# An antibody Fv against orotate phosphoribosyltransferase

The starting design was an antibody Fv modelled against orotate phosphoribosyltransferase, an enzyme of pyrimidine synthesis. All structures and binding effects described here, however plausible, were computed rather than measured.

Target: MEQYKRDFIEFALSRNVLKFGEFTLKSGRKSPYFFNAGLFNTGADLARLGEFYAAAIQASAVDFDVVFGPAYKGIPIGTSVSVALFNRYGIDKPVCFNRKEVKDHGEGGNLIGSPLQGKILLVDDVITAGTAIRESMELISANQAELAAVLIALNRKERGKGELSAIQEVERDYQCQVLSIIDLDDLMQFIEQDPRYSSHLPEMRAYRAEFGV

Starting Fv: VH: DVQLQESGPSLVKPSQTLSLTCSVTGDFKSVDLLSWIRKFPGNRLEYMGFVTYDGIIFYNPSLKSRISITRDTSKNQYYLDLNSVTTEDTATYYCANELGYYWGQGTLVTVSA VL: DIVLTQSPATLSVTPGNSVSLSCRASQSVNSSLHWYQQKSHESPRLLIKYASTLESGIPSRFSGSGSGTDFTLSINSVETEDFGMYFCQQNFKEPATFGGGTKLEIK

Structure prediction before any mutation:
Amino acid sequence: MEQYKRDFIEFALSRNVLKFGEFTLKSGRKSPYFFNAGLFNTGADLARLGEFYAAAIQASAVDFDVVFGPAYKGIPIGTSVSVALFNRYGIDKPVCFNRKEVKDHGEGGNLIGSPLQGKILLVDDVITAGTAIRESMELISANQAELAAVLIALNRKERGKGELSAIQEVERDYQCQVLSIIDLDDLMQFIEQDPRYSSHLPEMRAYRAEFGV
Amino acid sequence: DVQLQESGPSLVKPSQTLSLTCSVTGDFKSVDLLSWIRKFPGNRLEYMGFVTYDGIIFYNPSLKSRISITRDTSKNQYYLDLNSVTTEDTATYYCANELGYYWGQGTLVTVSA
Amino acid sequence: DIVLTQSPATLSVTPGNSVSLSCRASQSVNSSLHWYQQKSHESPRLLIKYASTLESGIPSRFSGSGSGTDFTLSINSVETEDFGMYFCQQNFKEPATFGGGTKLEIK
């Protein structure tokens, strides 16, 4: 496991963004772990988070022209990522956001920042149902741009109602790559190697066996 | 900024359900996670569980068969139901956000015949 | 569950003196250990988060230290408003748990 992935798991644990235990997800599914990126909520948290996104971008070698952060959660993430790309790697990319509250201009994005052009790296915290991705794809198409990849913090690698995960459905439907800082396999490898958390392995393995993709 | 206030009955009979409401005023969107905590006579604190704004739930296993935590985002309210209470459930009940930046004032619930 | 043992149970101090309160965890909680003050008839008040981070609005005479299993809350030059109960709490492993408390009282 790459060092930035291990460091991200440690960071998420230290901020109680990631927890092991027994949780009930909104769907009613019992999960042996909890991940809530909303708990990254200080300047230091966002600065570190941006560095982890930037490390994942570099590790992927994804080719892109513009960072796009959809409202609302993608705005602080996109900002943090863009700053980290420049500070850590000397990579200065245009940044674009949208506004949802376009009262007098009708629906569709009011774009903020640089033009939404070329190959777009879409950044967000998670993908749960694909609605935000679908809305972002409409904006990208309307501006004659193309999606290079989607980057999220955690890919749970678990099926929805059918055979595929929400992430796999996005990849299929938009013929795109969804990147993540970490995924369920990374979590499994981390807890296998760490005595503090290894007592959760049986439940994590059972979960992966039942819902894993 | 944010204020939390518990409300509900102060007296509940054994075997009944204790039902409490936590009302959020002010910037309720800053409450990402709402917890219920109780303080027994003798100053022992027990963490009961939480619900996130997005609906993820945790219950303390010691209460799991009896506890329900829910929310109504349209009313900015969170709810605690504790079934089949006994006199051992007599405590002051608090709602608090993550880490307790905000706490309600607490409400004493006595379970007595 | 992770058990937090606070000592001493009661600590008597003359205002102006400094004190240290101990919290020991039954297993490592890393730095996910938080300190609360509760005065009579009041709700708990967060003092220190993540072992050593002073919460906004808390006087600088409060400080926290430690990691893993051994944690300390220090109060330099205790003031009369500081008397009351002090609790540690871990939220490293669910369920979150509290220590039994230390009563800080006037000597």

Numbering runs sequentially along each chain. Antibody residues are marked heavy or light, and unmarked residues are the target's.

Heavy CDR-H2 lay against the strand residues Phe23, Thr24 and Phe34, while heavy Asp54 paired with Lys73 and heavy Glu98 rested on Leu39. The light chain spanned Arg15, Asn16 and Lys19 and reached the loop bearing Arg196 and Tyr197. Each mutant was built from, and compared with, the best design so far, called the template.

## Heavy I56T + light N30A

Heavy Ile56, in CDR-H2, leaned on Phe34, and light Asn30, in CDR-L1, hydrogen-bonded to Arg196 and Tyr197. The verdict on this pair was essentially unchanged predicted binding, so the template stayed.

The threonine still met Phe34, but the alanine had no lasting partner, and heavy Asp54 lost its salt bridge. New packing of heavy Asp32 against Gly38 and heavy Leu33 against Leu39 may have compensated.

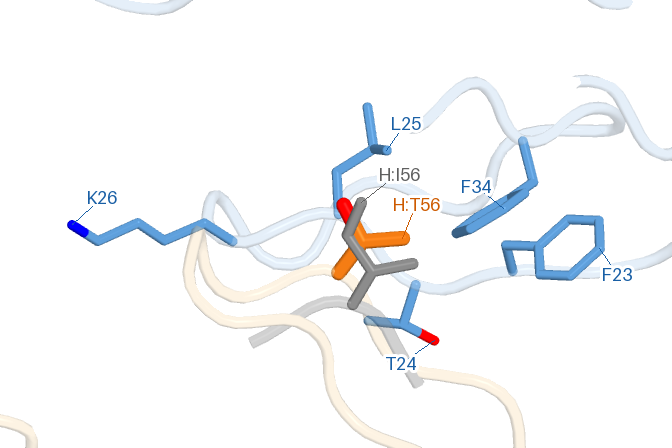
Heavy I56T beside Phe23, Leu25 and Phe34, with the old side chain gray, the new one orange and target residues blue. In every panel, a dashed line is a polar contact in that particular model; the discussion ignores those that don't recur across predictions.

## Heavy L99N + light N30D

Heavy Leu99, in CDR-H3, had no steady contact with the target, whereas light Asn30 bonded to Arg196 and Tyr197. Of note, these mutations improved predicted affinity, and the mutant became the template.

The aspartate formed a salt bridge with Arg196, heavy Asp32 settled against Gly38, and heavy Asn99 remained uninvolved. Charge pairing was the likeliest cause, though an indirect effect of L99N could not be excluded.

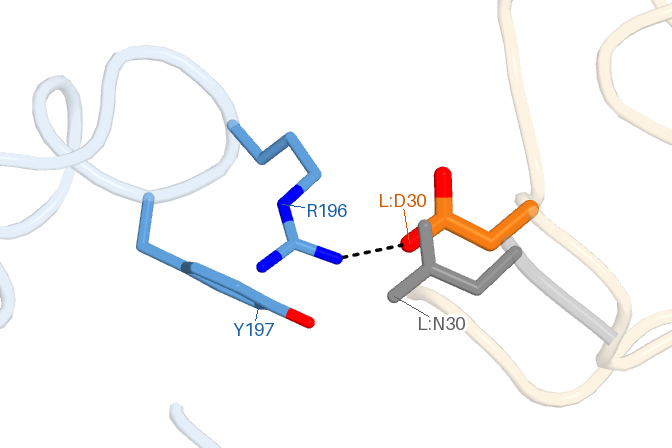
Light N30D with Arg196 and Tyr197.

## Heavy I56L + light N91Q

In the new template, heavy Ile56 touched both Leu25 and Phe34, and light Asn91, in CDR-L3, bonded to Lys19 through its backbone. Put simply, the mutant was predicted to hold the target less tightly, and it was dropped.

The glutamine kept the backbone bond, and the leucine even added Phe23 to its neighbours. The contacts did not explain the loss.

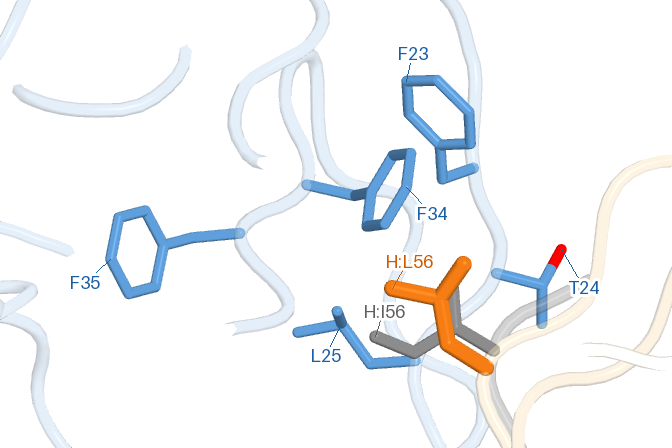
Heavy I56L among Phe23, Leu25 and Phe34.

## Heavy D32P + heavy G55N

Heavy Asp32, in CDR-H1, sat against Gly38, while heavy Gly55, in CDR-H2, grazed Thr24, Leu25 and Lys26. The verdict was sharply reduced predicted binding, leaving the template in place.

The proline kept Gly38 and made a backbone hydrogen bond to Asn36, and the asparagine met Lys26. Heavy Tyr53 gained Lys73 and Asp125, and heavy Glu98 gained Asn41, but heavy Asp54 lost its salt bridge. Proline's rigid ring may have forced an unfavourable rearrangement.

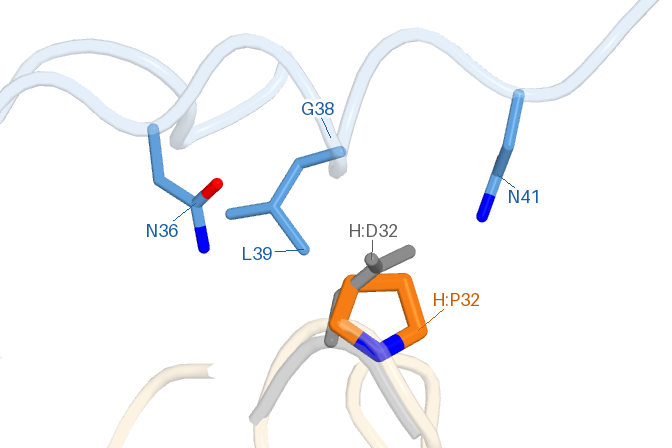
Heavy D32P near Asn36, Gly38 and Leu39.

## Heavy I57P + light Y50M

Heavy Ile57 shared a backbone-to-backbone hydrogen bond with Thr24. Light Tyr50, in CDR-L2, lay along Arg15 and bonded to Asn16. These changes greatly weakened predicted affinity and were discarded.

The mutant could not be placed on the target reliably. Proline lacks a backbone NH and methionine lacks tyrosine's ring and hydroxyl, so either could have removed an anchor.

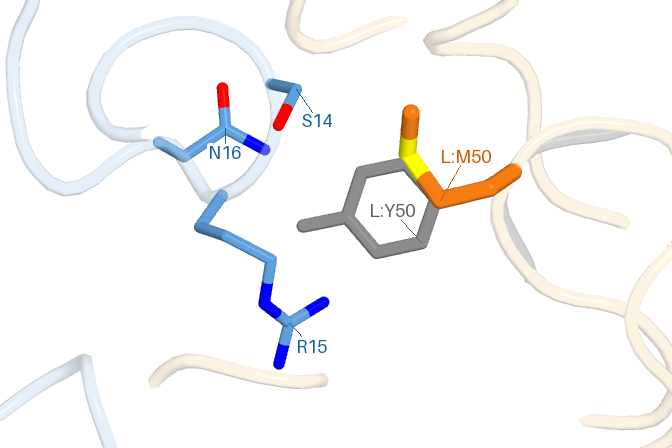
Light Y50M, laid onto the earlier design's pose, beside Arg15 and Asn16.

## Heavy G55Q + light S32T

Heavy Gly55 skimmed the stretch from Thr24 to Lys26, and light Ser32, in CDR-L1, only brushed Asn16. In short, the mutant was expected to bind about as tightly as before, and the template stood.

The glutamine rested against Lys26, the threonine stayed marginal, and light Tyr50 lost its bond to Asn16. Gain and loss may have cancelled.

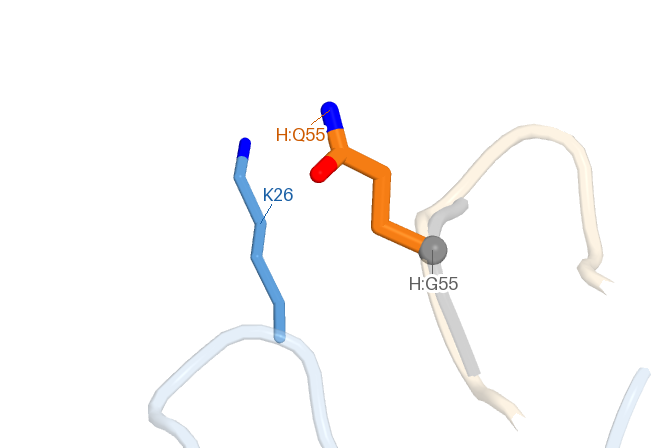
Heavy G55Q next to Lys26.

## Heavy D32T + heavy T52L

Heavy Asp32 contacted Gly38, and heavy Thr52, in CDR-H2, contacted Phe34. The verdict on these mutations was reduced predicted binding, and neither was kept.

The new threonine merely grazed Leu39, while the leucine touched Phe34 and Asn36. Heavy Tyr53 picked up Asn36 and Gly38, but heavy Asp54 parted from Lys73. The bulkier leucine may have shifted its loop.

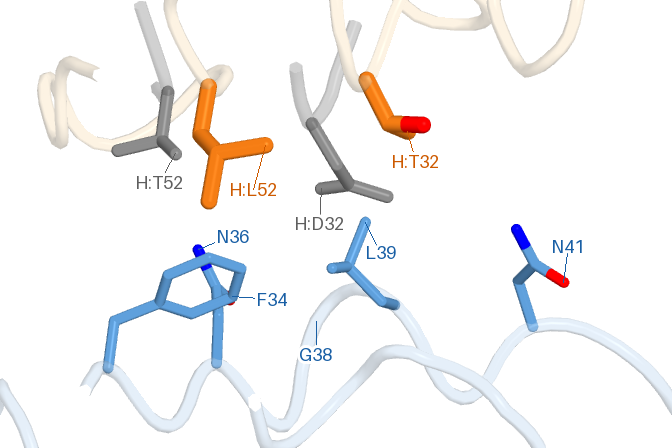
Heavy T52L + heavy D32T near Phe34, Asn36, Gly38 and Leu39.

## Heavy T52L + heavy G55A

Heavy Thr52 sat against Phe34, with heavy Gly55 at the fringe of Thr24, Leu25 and Lys26. This combination weakened predicted affinity severely, so the template was retained.

The leucine held Phe34 and the alanine just reached Thr24, but heavy Asp32 left Gly38 and the Lys73 salt bridge broke. Both T52L mutants lost that bridge, suggesting crowding, although neither isolated the leucine.

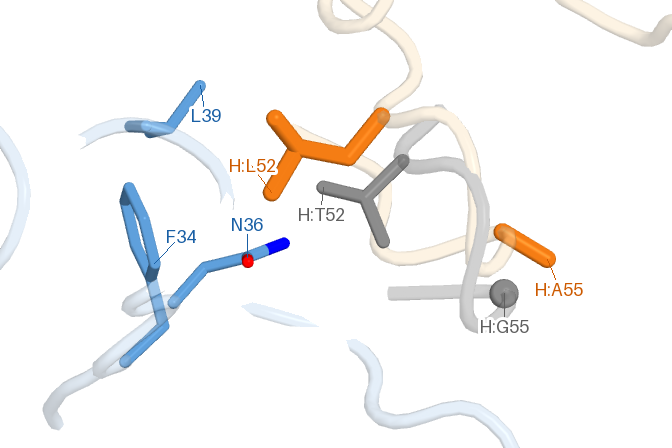
Heavy T52L + heavy G55A with Phe34, Asn36 and Leu39.

## Heavy F50V + heavy I56F

Heavy Phe50 packed with Phe23 and Phe34, and heavy Ile56 with Leu25 and Phe34. Put simply, the mutant was predicted to bind far less tightly, and it was set aside.

No dependable binding arrangement emerged. Moving the aromatic ring probably left a gap at one site, overfilled the other, or both.

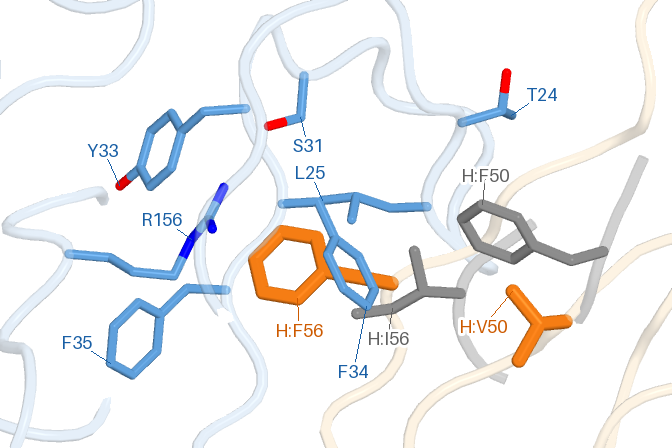
Heavy I56F + heavy F50V near Thr24, Leu25 and Phe34.

## Heavy D32P + heavy D54S

Heavy Asp32 lay against Gly38, and heavy Asp54, in CDR-H2, formed the salt bridge with Lys73. The verdict was greatly reduced predicted binding, and the template remained.

The modelled placement was too uncertain to assign contacts. Proline was again suspect, but serine also removed the charge facing Lys73.

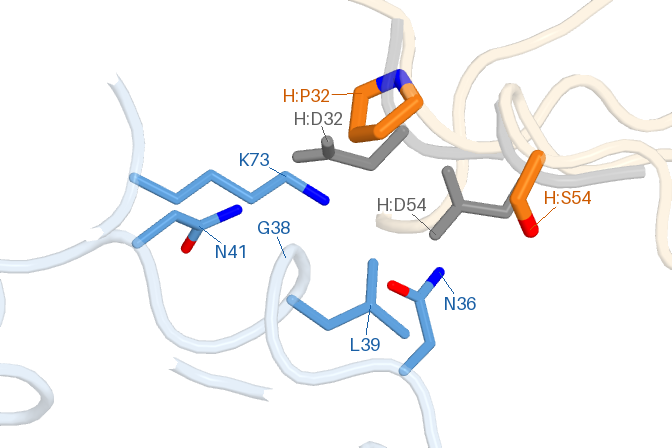
Heavy D32P + heavy D54S, laid onto the earlier design's pose, near Asn36, Gly38 and Lys73.

## Heavy D32E + light S32Q

Heavy Asp32 touched Gly38, while light Ser32 hardly reached Asn16. Of note, this pair improved predicted affinity and became the template.

The glutamate kept Gly38, and the glutamine hydrogen-bonded to Asn16 and the backbone of Leu13. Its longer amide side chain apparently crossed a gap that serine and threonine could not, though the glutamate may have shared the credit.

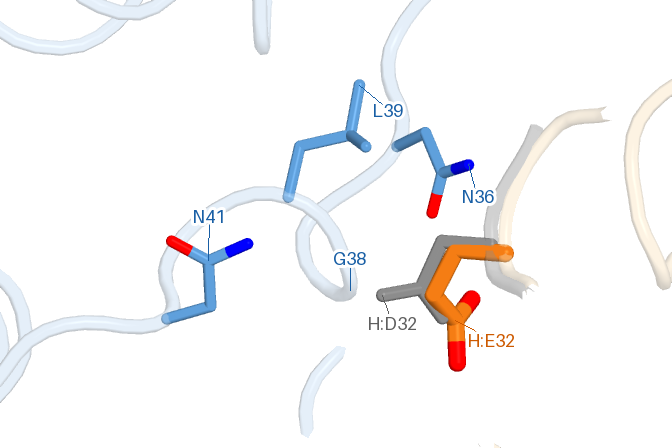
Heavy D32E beside Asn36, Gly38 and Leu39.

## Heavy I56V + light E94I

Heavy Ile56 contacted Leu25 and Phe34. Light Glu94, in CDR-L3, lay against Lys19 and Phe23 and formed a salt bridge with the lysine. In short, the mutant was expected to grip the target more tightly, and both mutations were carried forward.

The valine preserved its predecessor's contacts. The isoleucine gave up the salt bridge but covered Lys19, Gly21 and Phe23. An aromatic ring and a lysine's hydrocarbon stem plausibly suited a nonpolar neighbour, although the two mutations were not separated.

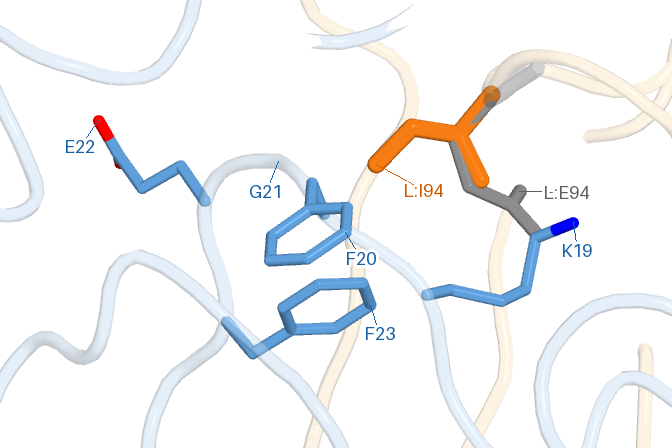
Light E94I against Lys19, Gly21 and Phe23.

## Heavy E32D + light D30S

Heavy Glu32 now touched both Gly38 and Leu39, and light Asp30 paired with Arg196. The verdict was a large fall in predicted binding, so the template stayed.

The shorter aspartate only skirted Asn36 and Gly38, and the serine made no stable contact. Lost reach and lost charge probably both mattered.

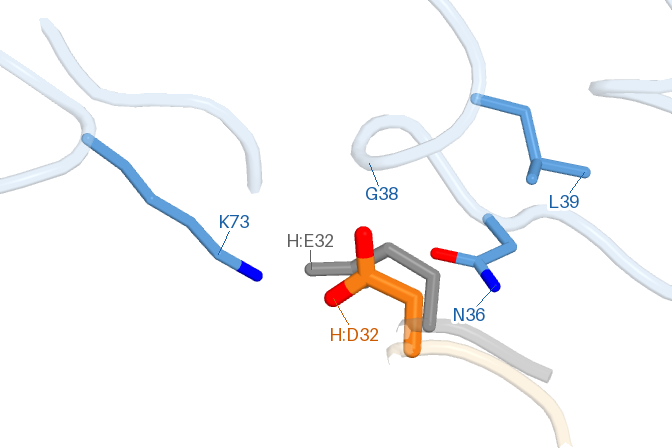
Heavy E32D near Asn36, Gly38 and Leu39.

## Heavy V56A + light D30Y

Heavy Val56 met Leu25 and Phe34, while light Asp30 held its salt bridge to Arg196. These mutations weakened predicted affinity and were not adopted.

The alanine retained only Phe34, and the tyrosine lay against Arg196 without pairing its charge. Heavy Leu33 gained contact with Leu39, apparently too little to compensate.

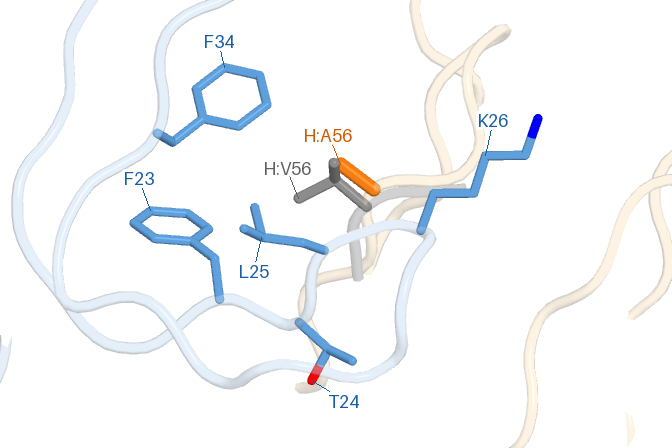
Heavy V56A beside Leu25 and Phe34.

## What the target wants from a binder

The best design carried heavy D32E + I56V + L99N and light N30D + S32Q + E94I. Its predicted binding was far better than the starting design's, and its interface was modelled with confidence.

Final Fv: VH: DVQLQESGPSLVKPSQTLSLTCSVTGDFKSVELLSWIRKFPGNRLEYMGFVTYDGVIFYNPSLKSRISITRDTSKNQYYLDLNSVTTEDTATYYCANENGYYWGQGTLVTVSA VL: DIVLTQSPATLSVTPGNSVSLSCRASQSVDSQLHWYQQKSHESPRLLIKYASTLESGIPSRFSGSGSGTDFTLSINSVETEDFGMYFCQQNFKIPATFGGGTKLEIK

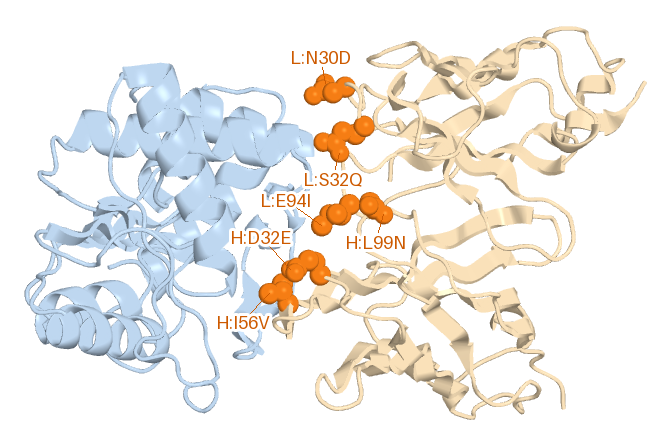
The final complex, with the target pale blue, the Fv pale orange and side chains that differ from the start as orange spheres.

With the caveat that mutations always came in pairs, the predictions favored close nonpolar packing over Phe23, Leu25 and Phe34. Aromatic heavy Phe50 and Phe58, compact heavy Thr52 and a β-branched residue such as valine at heavy 56 supplied it, with light Ile94 extending the cover to Lys19 and Gly21. Backbone hydrogen bonds tied heavy Ile57 to Thr24, and light Asn91 and Phe92 to Lys19.

Around this core, the predictions favored an acid at light 30 for Arg196, a long amide at light 32 for Leu13 and Asn16, and tyrosine at light 50 for Arg15 and Asn16. Glutamate at heavy 32 reached Gly38 and Leu39, the latter also met by heavy Glu98. The Lys73 salt bridge was not among the final contacts, and heavy framework Arg71 sat near the like-charged Lys26, a possible liability left untested.

Predicted binding fell in mutants with proline at heavy 32 or 57, leucine at heavy 52, or leucine, phenylalanine or alanine at heavy 56. It also fell in those that gave up the ring at heavy or light 50, or the charge of light Asp30. Additional contacts alone were no assurance of tighter predicted binding.